Substitutions in a minibinder against a DUF3221 domain-containing protein

The target is a DUF3221 domain-containing protein from Longimicrobium sp.

Target sequence: MNRMWILLAAALAAGCGMPSAATLPDEAPSIEGTIQQSSAILAGRRILVEATTPVAGREPAAYITVLPGADVLAGSGETVVRASADELVAGARVRVWFTGPVAESLPVQATAGPVLILR

Starting binder sequence: MLTVDLDERDFPSREEMEAALFDIYLLAWLRGEVDASEPGSEFELPLEDGVYPMRFRPAGDRR

Modelled complex:
């Protein structure tokens, strides 16, 4: 196959990513699954998330407090926008990154950092 | 020592009692009254049938 100079064009896309109003952590989510329960509480909203594909060393389910200031985002993985915590309802598919304390109960209890609603 | 005075009859289940304890701890943490980064943060919850430990760990610690 011949000398193709096409390879040089691919290097320029990395420096100027798509700026969005919100970004997600690079790390894997603490849990990914479907909201089973959602209710308003004094500290914000509490959701029960059941993992879609439990992985050894990952939580199979979590009760998660979503504080009023939490970053609630929605999207398909490539692009995300800000969304309302009101969309965190039973049946919604989410990725959650935990922050703050985690209580070692069954299910664990945690507090959400970013929450991504998969649309 | 943080003492939690929860009445089991006020809760329909152990899970709801544990949720109340978590809410108390989270509020203390938000007010700066506890440090969740300290190893071995745990409470002993006295129930009718014994003492139940409930441990708290930082979010980055998955043990």
């Amino acid at each position: 196959m011949n000398r193709m100079w096409i390879l040089l064009a691919a290097a320029l896309a990395a420096g100027c990513g798509m700026p969005s109003a919100a970004t997600l952590p690079d790390e894997a989510p603490s849990i990914e699954g479907t909201i089973q329960q959602s209710s308003a509480i004094l500290a914000g909203r509490r959701i029960l998330v059941e993992a879609t594909t439990p992985v050894a060393g990952r939580e199979p389910a979590a009760y998660i407090t979503v504080l009023p200031g939490a970053d609630v985002l929605a999207g398909s993985g490539e692009t995300v926008v800000r969304a309302s915590a009101d969309e965190l309802v039973a049946g919604a598919r989410v990725r959650v990154w935990f922050t703050g304390p985690v209580a070692e109960s069954l299910p664990v209890q945690a507090t959400a950092g970013p929450v991504l609603i998969l649309r | 020592m943080l003492t939690v005075d929860l009445d089991e009859r006020d809760f329909p289940s152990r899970e709801e009692m544990e949720a109340a304890l978590f809410d108390i701890y989270l509020l203390a943490w938000l007010r700066g009254e506890v440090d969740a980064s300290e190893p071995g943060s745990e409470f002993e919850l006295p129930l009718e049938d014994g003492v139940y430990p409930m441990r708290f760990r930082p979010a980055g610690d998955r043990r």

All structures and effects on binding described here are computed, and none has been measured.

The first candidate combines the binder substitutions F56W and P58S and comes out behind the starting design in the prediction. In the binder's second strand, F56 originally rests against target A103, while P58 grazes target G100 and V102. The variant cannot be placed reliably on the target, so neither the bulkier ring nor the more flexible backbone can be singled out.

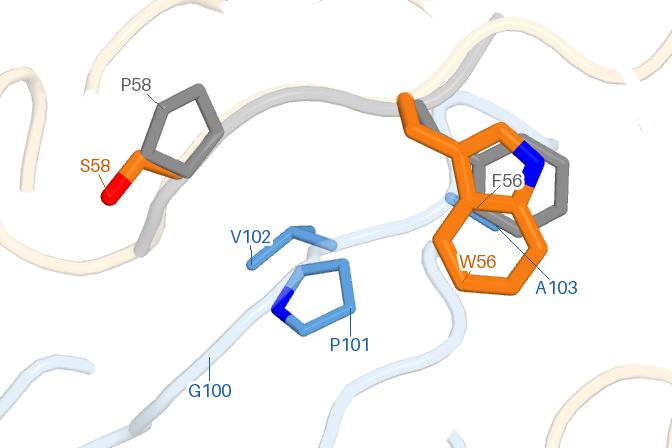
F56W and P58S near target G100, P101, V102 and A103, with old side chains in gray, new ones in orange and target residues in blue. Here and below, any dashes link polar atoms that lie close in one sampled model; the description keeps to bonds found in a majority of the models.

E18N with F22V, both in the binder's first helix, underperforms in silico. Beforehand, E18 makes a backbone hydrogen bond to target Q109, and F22 lies against target A103, Q109 and A110. The new binding geometry is uncertain, but valine may be too small to cover that patch.

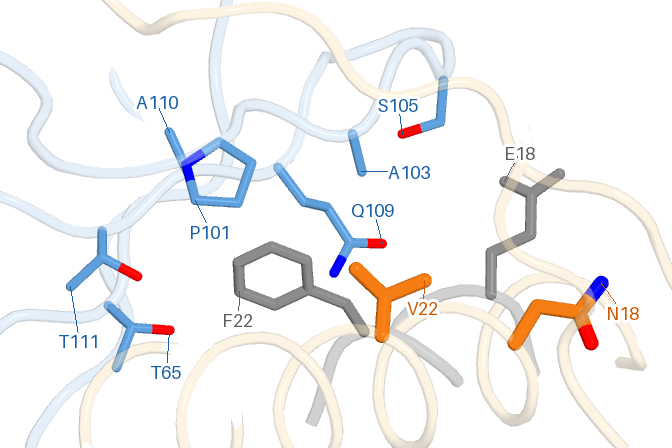
F22V and E18N beside target residues including A103, Q109 and A110.

With A36P, the modelled interface improves, and this candidate becomes the working design. The binder loop residue contacts target P101 as either alanine or proline. Because proline restricts the backbone, it may steady a contact that already exists.

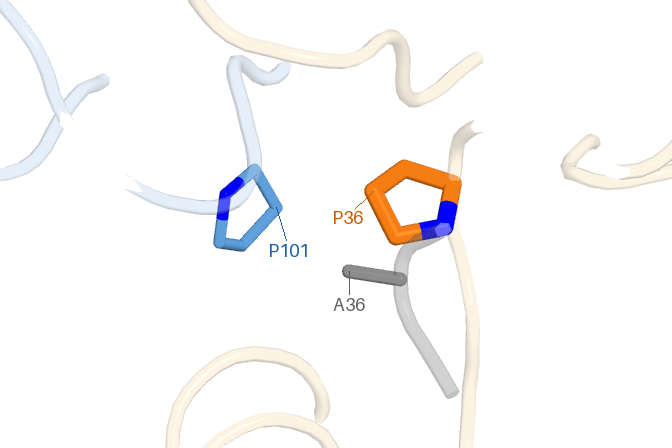
A36P next to target P101.

E44P, in the binder's first strand, is favored by the calculation and is retained. Neither side chain has a lasting contact with the target, but binder M54 now meets target A103. The benefit may therefore be indirect, through an adjustment of the strands.

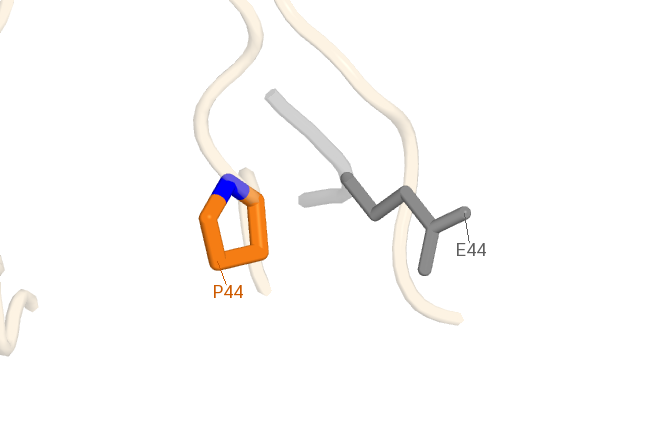
E44P, with no target residue close enough to draw.

Pairing F22W with M54V puts the candidate far behind in the prediction. Binder F22 and M54 both touch target A103, with F22 also reaching Q109 and A110, and the variant has no dependable placement. Enlarging one side chain while shortening the other plausibly spoils the fit around the target's small methyl group.

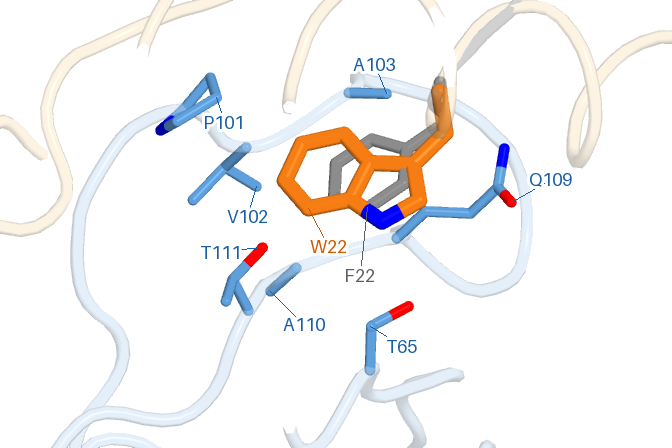
F22W overlaid on the earlier pose, near target A103, Q109 and A110.

The calculation strongly disfavors R57Q with R63A. In the working design, binder R57 in the second strand forms salt bridges with target E59 and E104 and a backbone hydrogen bond with V102, while the binder's terminal R63 also pairs with target E59. No reliable complex emerges for the variant, possibly because it removes the positive charge facing these glutamates.

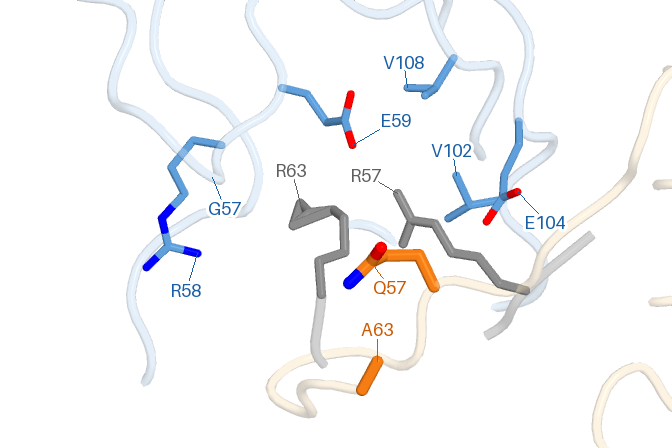
R57Q and R63A overlaid on the earlier pose, near target E59, V102 and E104.

When L26M and R55I are introduced together, the modelled interface deteriorates. Binder L26, in the first helix, contacts target T65 and P101, whereas methionine keeps T65 and trades P101 for L67 and T111. In the binder's second strand, I55 preserves the packing and backbone hydrogen bond with target E104. Elsewhere, binder E15 loses its hydrogen bond and packing with target Y63. These losses may outweigh the new contacts, although neither substitution is tested alone.

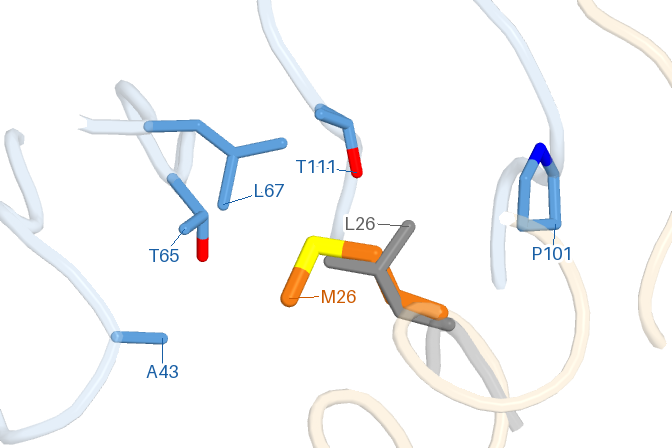
L26M among target A43, T65, L67, P101 and T111.

A59P comes out about level in the prediction and is not adopted. The binder loop still lies against target F98 and T99, but its backbone hydrogen bond with G100 disappears, consistent with proline lacking an amide hydrogen. Added rigidity may offset that loss.

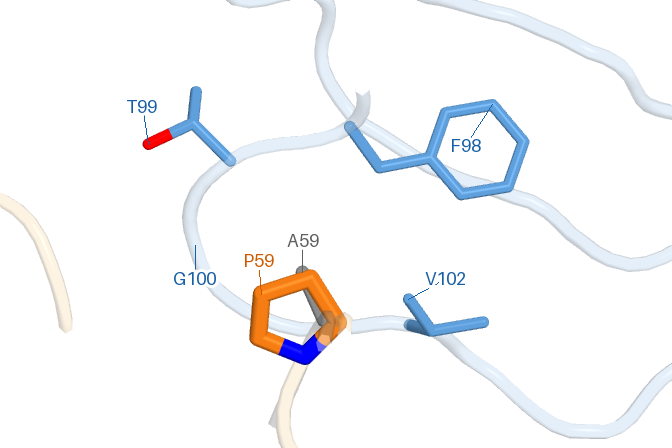
A59P beside target F98, T99, G100 and V102.

F22L alone underperforms by a wide margin in silico. The contacts of binder F22 with target A103, Q109 and A110 give way to an uncertain arrangement. Since leucine is also hydrophobic, the site appears to need the size and flat shape of phenylalanine, in keeping with the valine and tryptophan candidates.

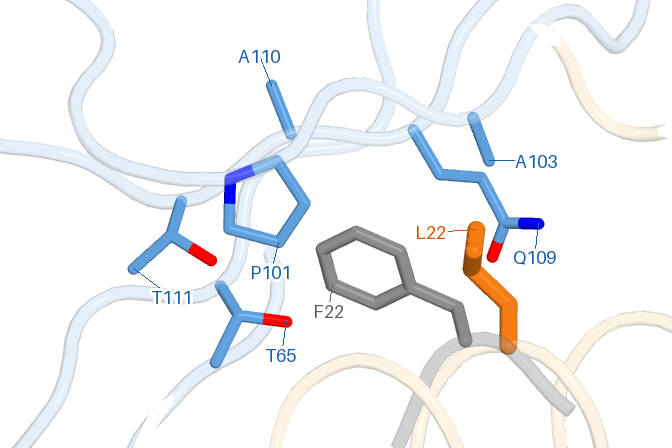
F22L overlaid on the earlier pose, near target A103, Q109 and A110.

L27E with P53R comes out ahead in the prediction, and both enter the working design. These positions, in the binder's first helix and second strand, make no persistent target contact before or after. The contacts do not explain the gain, though a more polar surface or a strand relieved of proline could suit the binder's own fold.

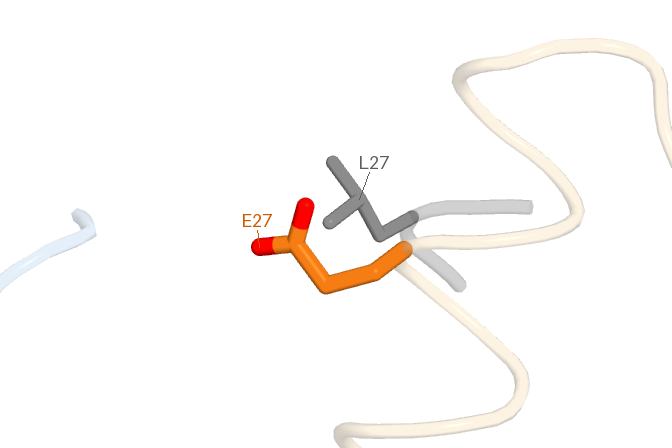
L27E, with no target residue within drawing range.

G40D is strongly disfavored by the calculation. Binder G40 sits in a loop without a stable target contact, yet the variant cannot be positioned with confidence. Glycine permits unusual backbone angles, so aspartate might strain the loop in this sequence context, but the contacts offer no explanation.

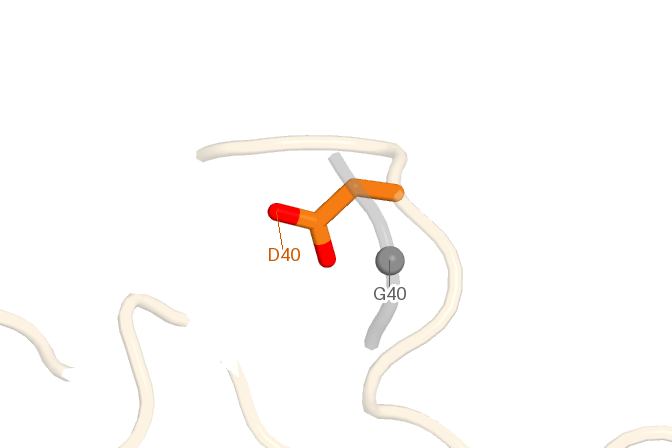
G40D overlaid on the earlier pose, with no target residue near enough to show.

With L26N and R62W, the modelled interface deteriorates sharply. Binder L26 normally leans on target P101, and R62 in the binder's tail donates a hydrogen bond to the backbone of target G57. The variant's placement is unresolved. A polar asparagine may suit the proline ring poorly, though the tryptophan could also contribute.

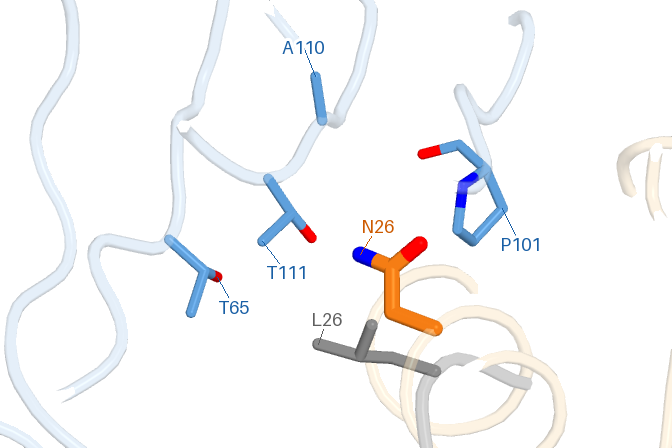
L26N overlaid on the earlier pose, near target T65, P101, A110 and T111.

F56M falls behind the working design in the prediction. Methionine keeps the contact with target A103, and binder F22 gains one with target P101, so no lost contact accounts for the result. A rigid phenyl ring may fill this space better than a flexible chain.

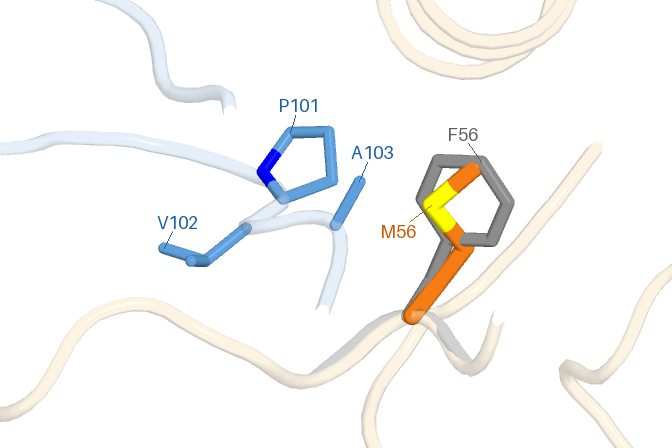
F56M beside target P101, V102 and A103.

The calculation is essentially indifferent to A59S, and alanine stays. Serine maintains the binder's packing against target F98 and T99 and its backbone hydrogen bond with G100, suggesting that the added hydroxyl is tolerated but offers little.

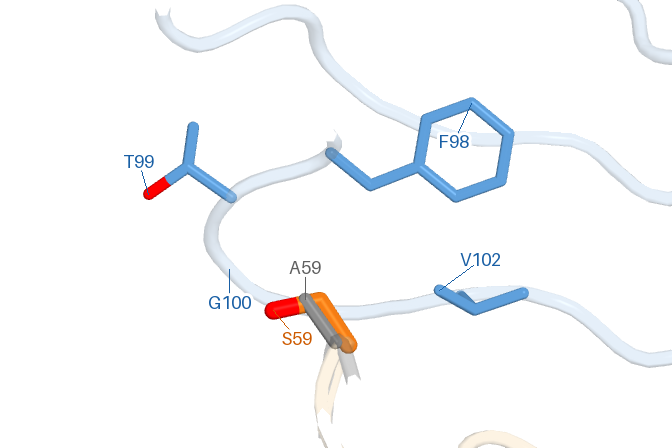
A59S near target F98, T99, G100 and V102.

P58W underperforms severely in silico. Binder P58 only brushes target G100 and V102, but with tryptophan no trustworthy arrangement is found. As the earlier candidate containing P58S also fell behind, proline may help shape the backbone between the hydrogen-bonding binder residues R57 and A59.

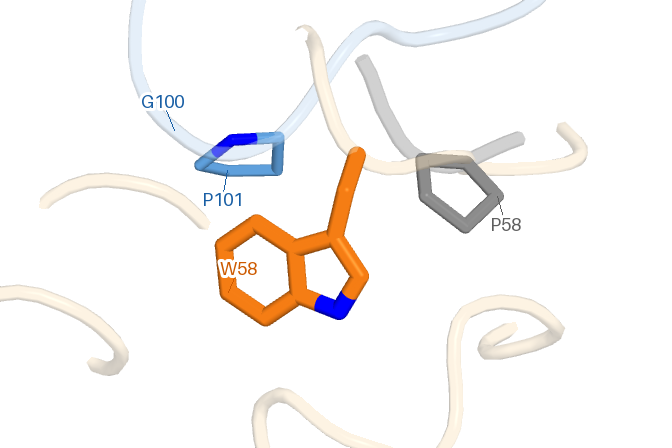
P58W overlaid on the earlier pose, near target G100 and P101.

R62E leaves the prediction about where it was and is not carried forward. The binder's tail loses its hydrogen bond to the backbone of target G57, and glutamate finds no regular partner. That bond therefore seems dispensable.

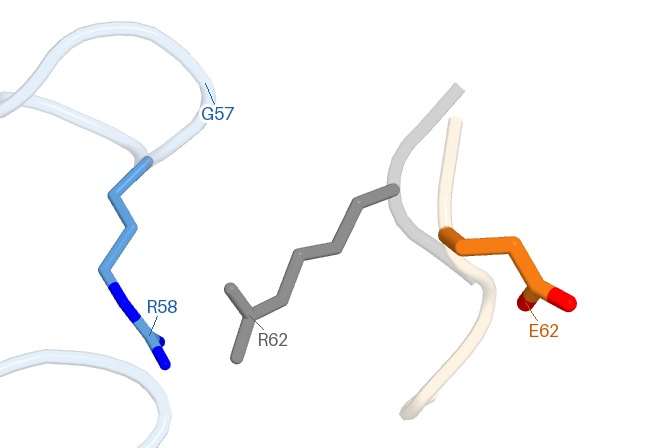
R62E near target G57 and R58.

G40D together with F43I outperforms the working design in silico, and both are kept. Neither the binder's loop position 40 nor its first-strand position 43 engages the target consistently, before or after. Because G40D alone was strongly disfavored, isoleucine may let the fold accommodate aspartate. The contacts do not show how, and F43I is not tested by itself.

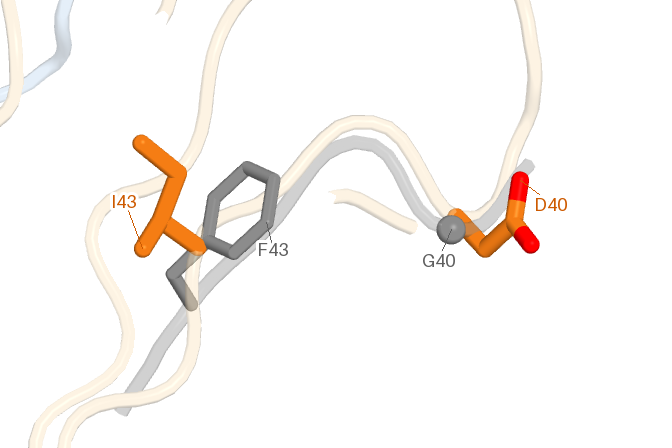
G40D and F43I, with no target residue close enough to draw.

This candidate is the best overall, carrying L27E, A36P, G40D, F43I, E44P and P53R. It comes out far ahead of the starting design in the prediction, with a confidently modelled interface.

Final binder sequence: MLTVDLDERDFPSREEMEAALFDIYLEAWLRGEVDPSEPDSEIPLPLEDGVYRMRFRPAGDRR

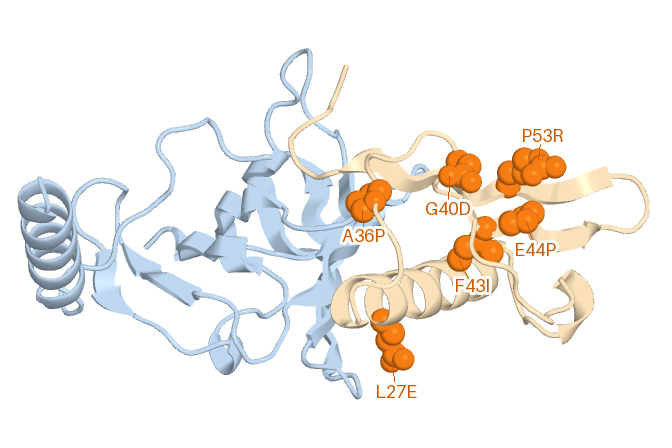
The final complex, with the target in pale blue, the binder in pale orange and side chains that differ from the start as orange spheres.

Against this target, the predictions favor a binder that covers target P101 and A103 with closely fitting hydrophobic side chains. Binder Y25, L26, W29 and P36 gather around the proline, while F22, M54 and F56 surround the alanine. Binder R55, R57 and A59 pair through the backbone with target E104, V102 and G100, respectively, and the positive charge of R57 complements target E59 and E104. From the helix, binder E15 and E18 add hydrogen bonds to target Y63 and Q109.

Within the binder, the calculation prefers phenylalanine at 22 and 56 and proline at 58. On the weaker evidence of paired substitutions, it also prefers leucine at 26 and arginine at 57. Position 59 tolerates serine or proline, and 62 tolerates charge reversal. The predictions argue against resizing the phenylalanines, adding bulk at 58, stripping the positive charge from 57 and 63 together, or introducing G40D without F43I. Apart from A36P, the retained substitutions make no sustained target contact, which suggests preserving the contact residues while refining the scaffold that holds them.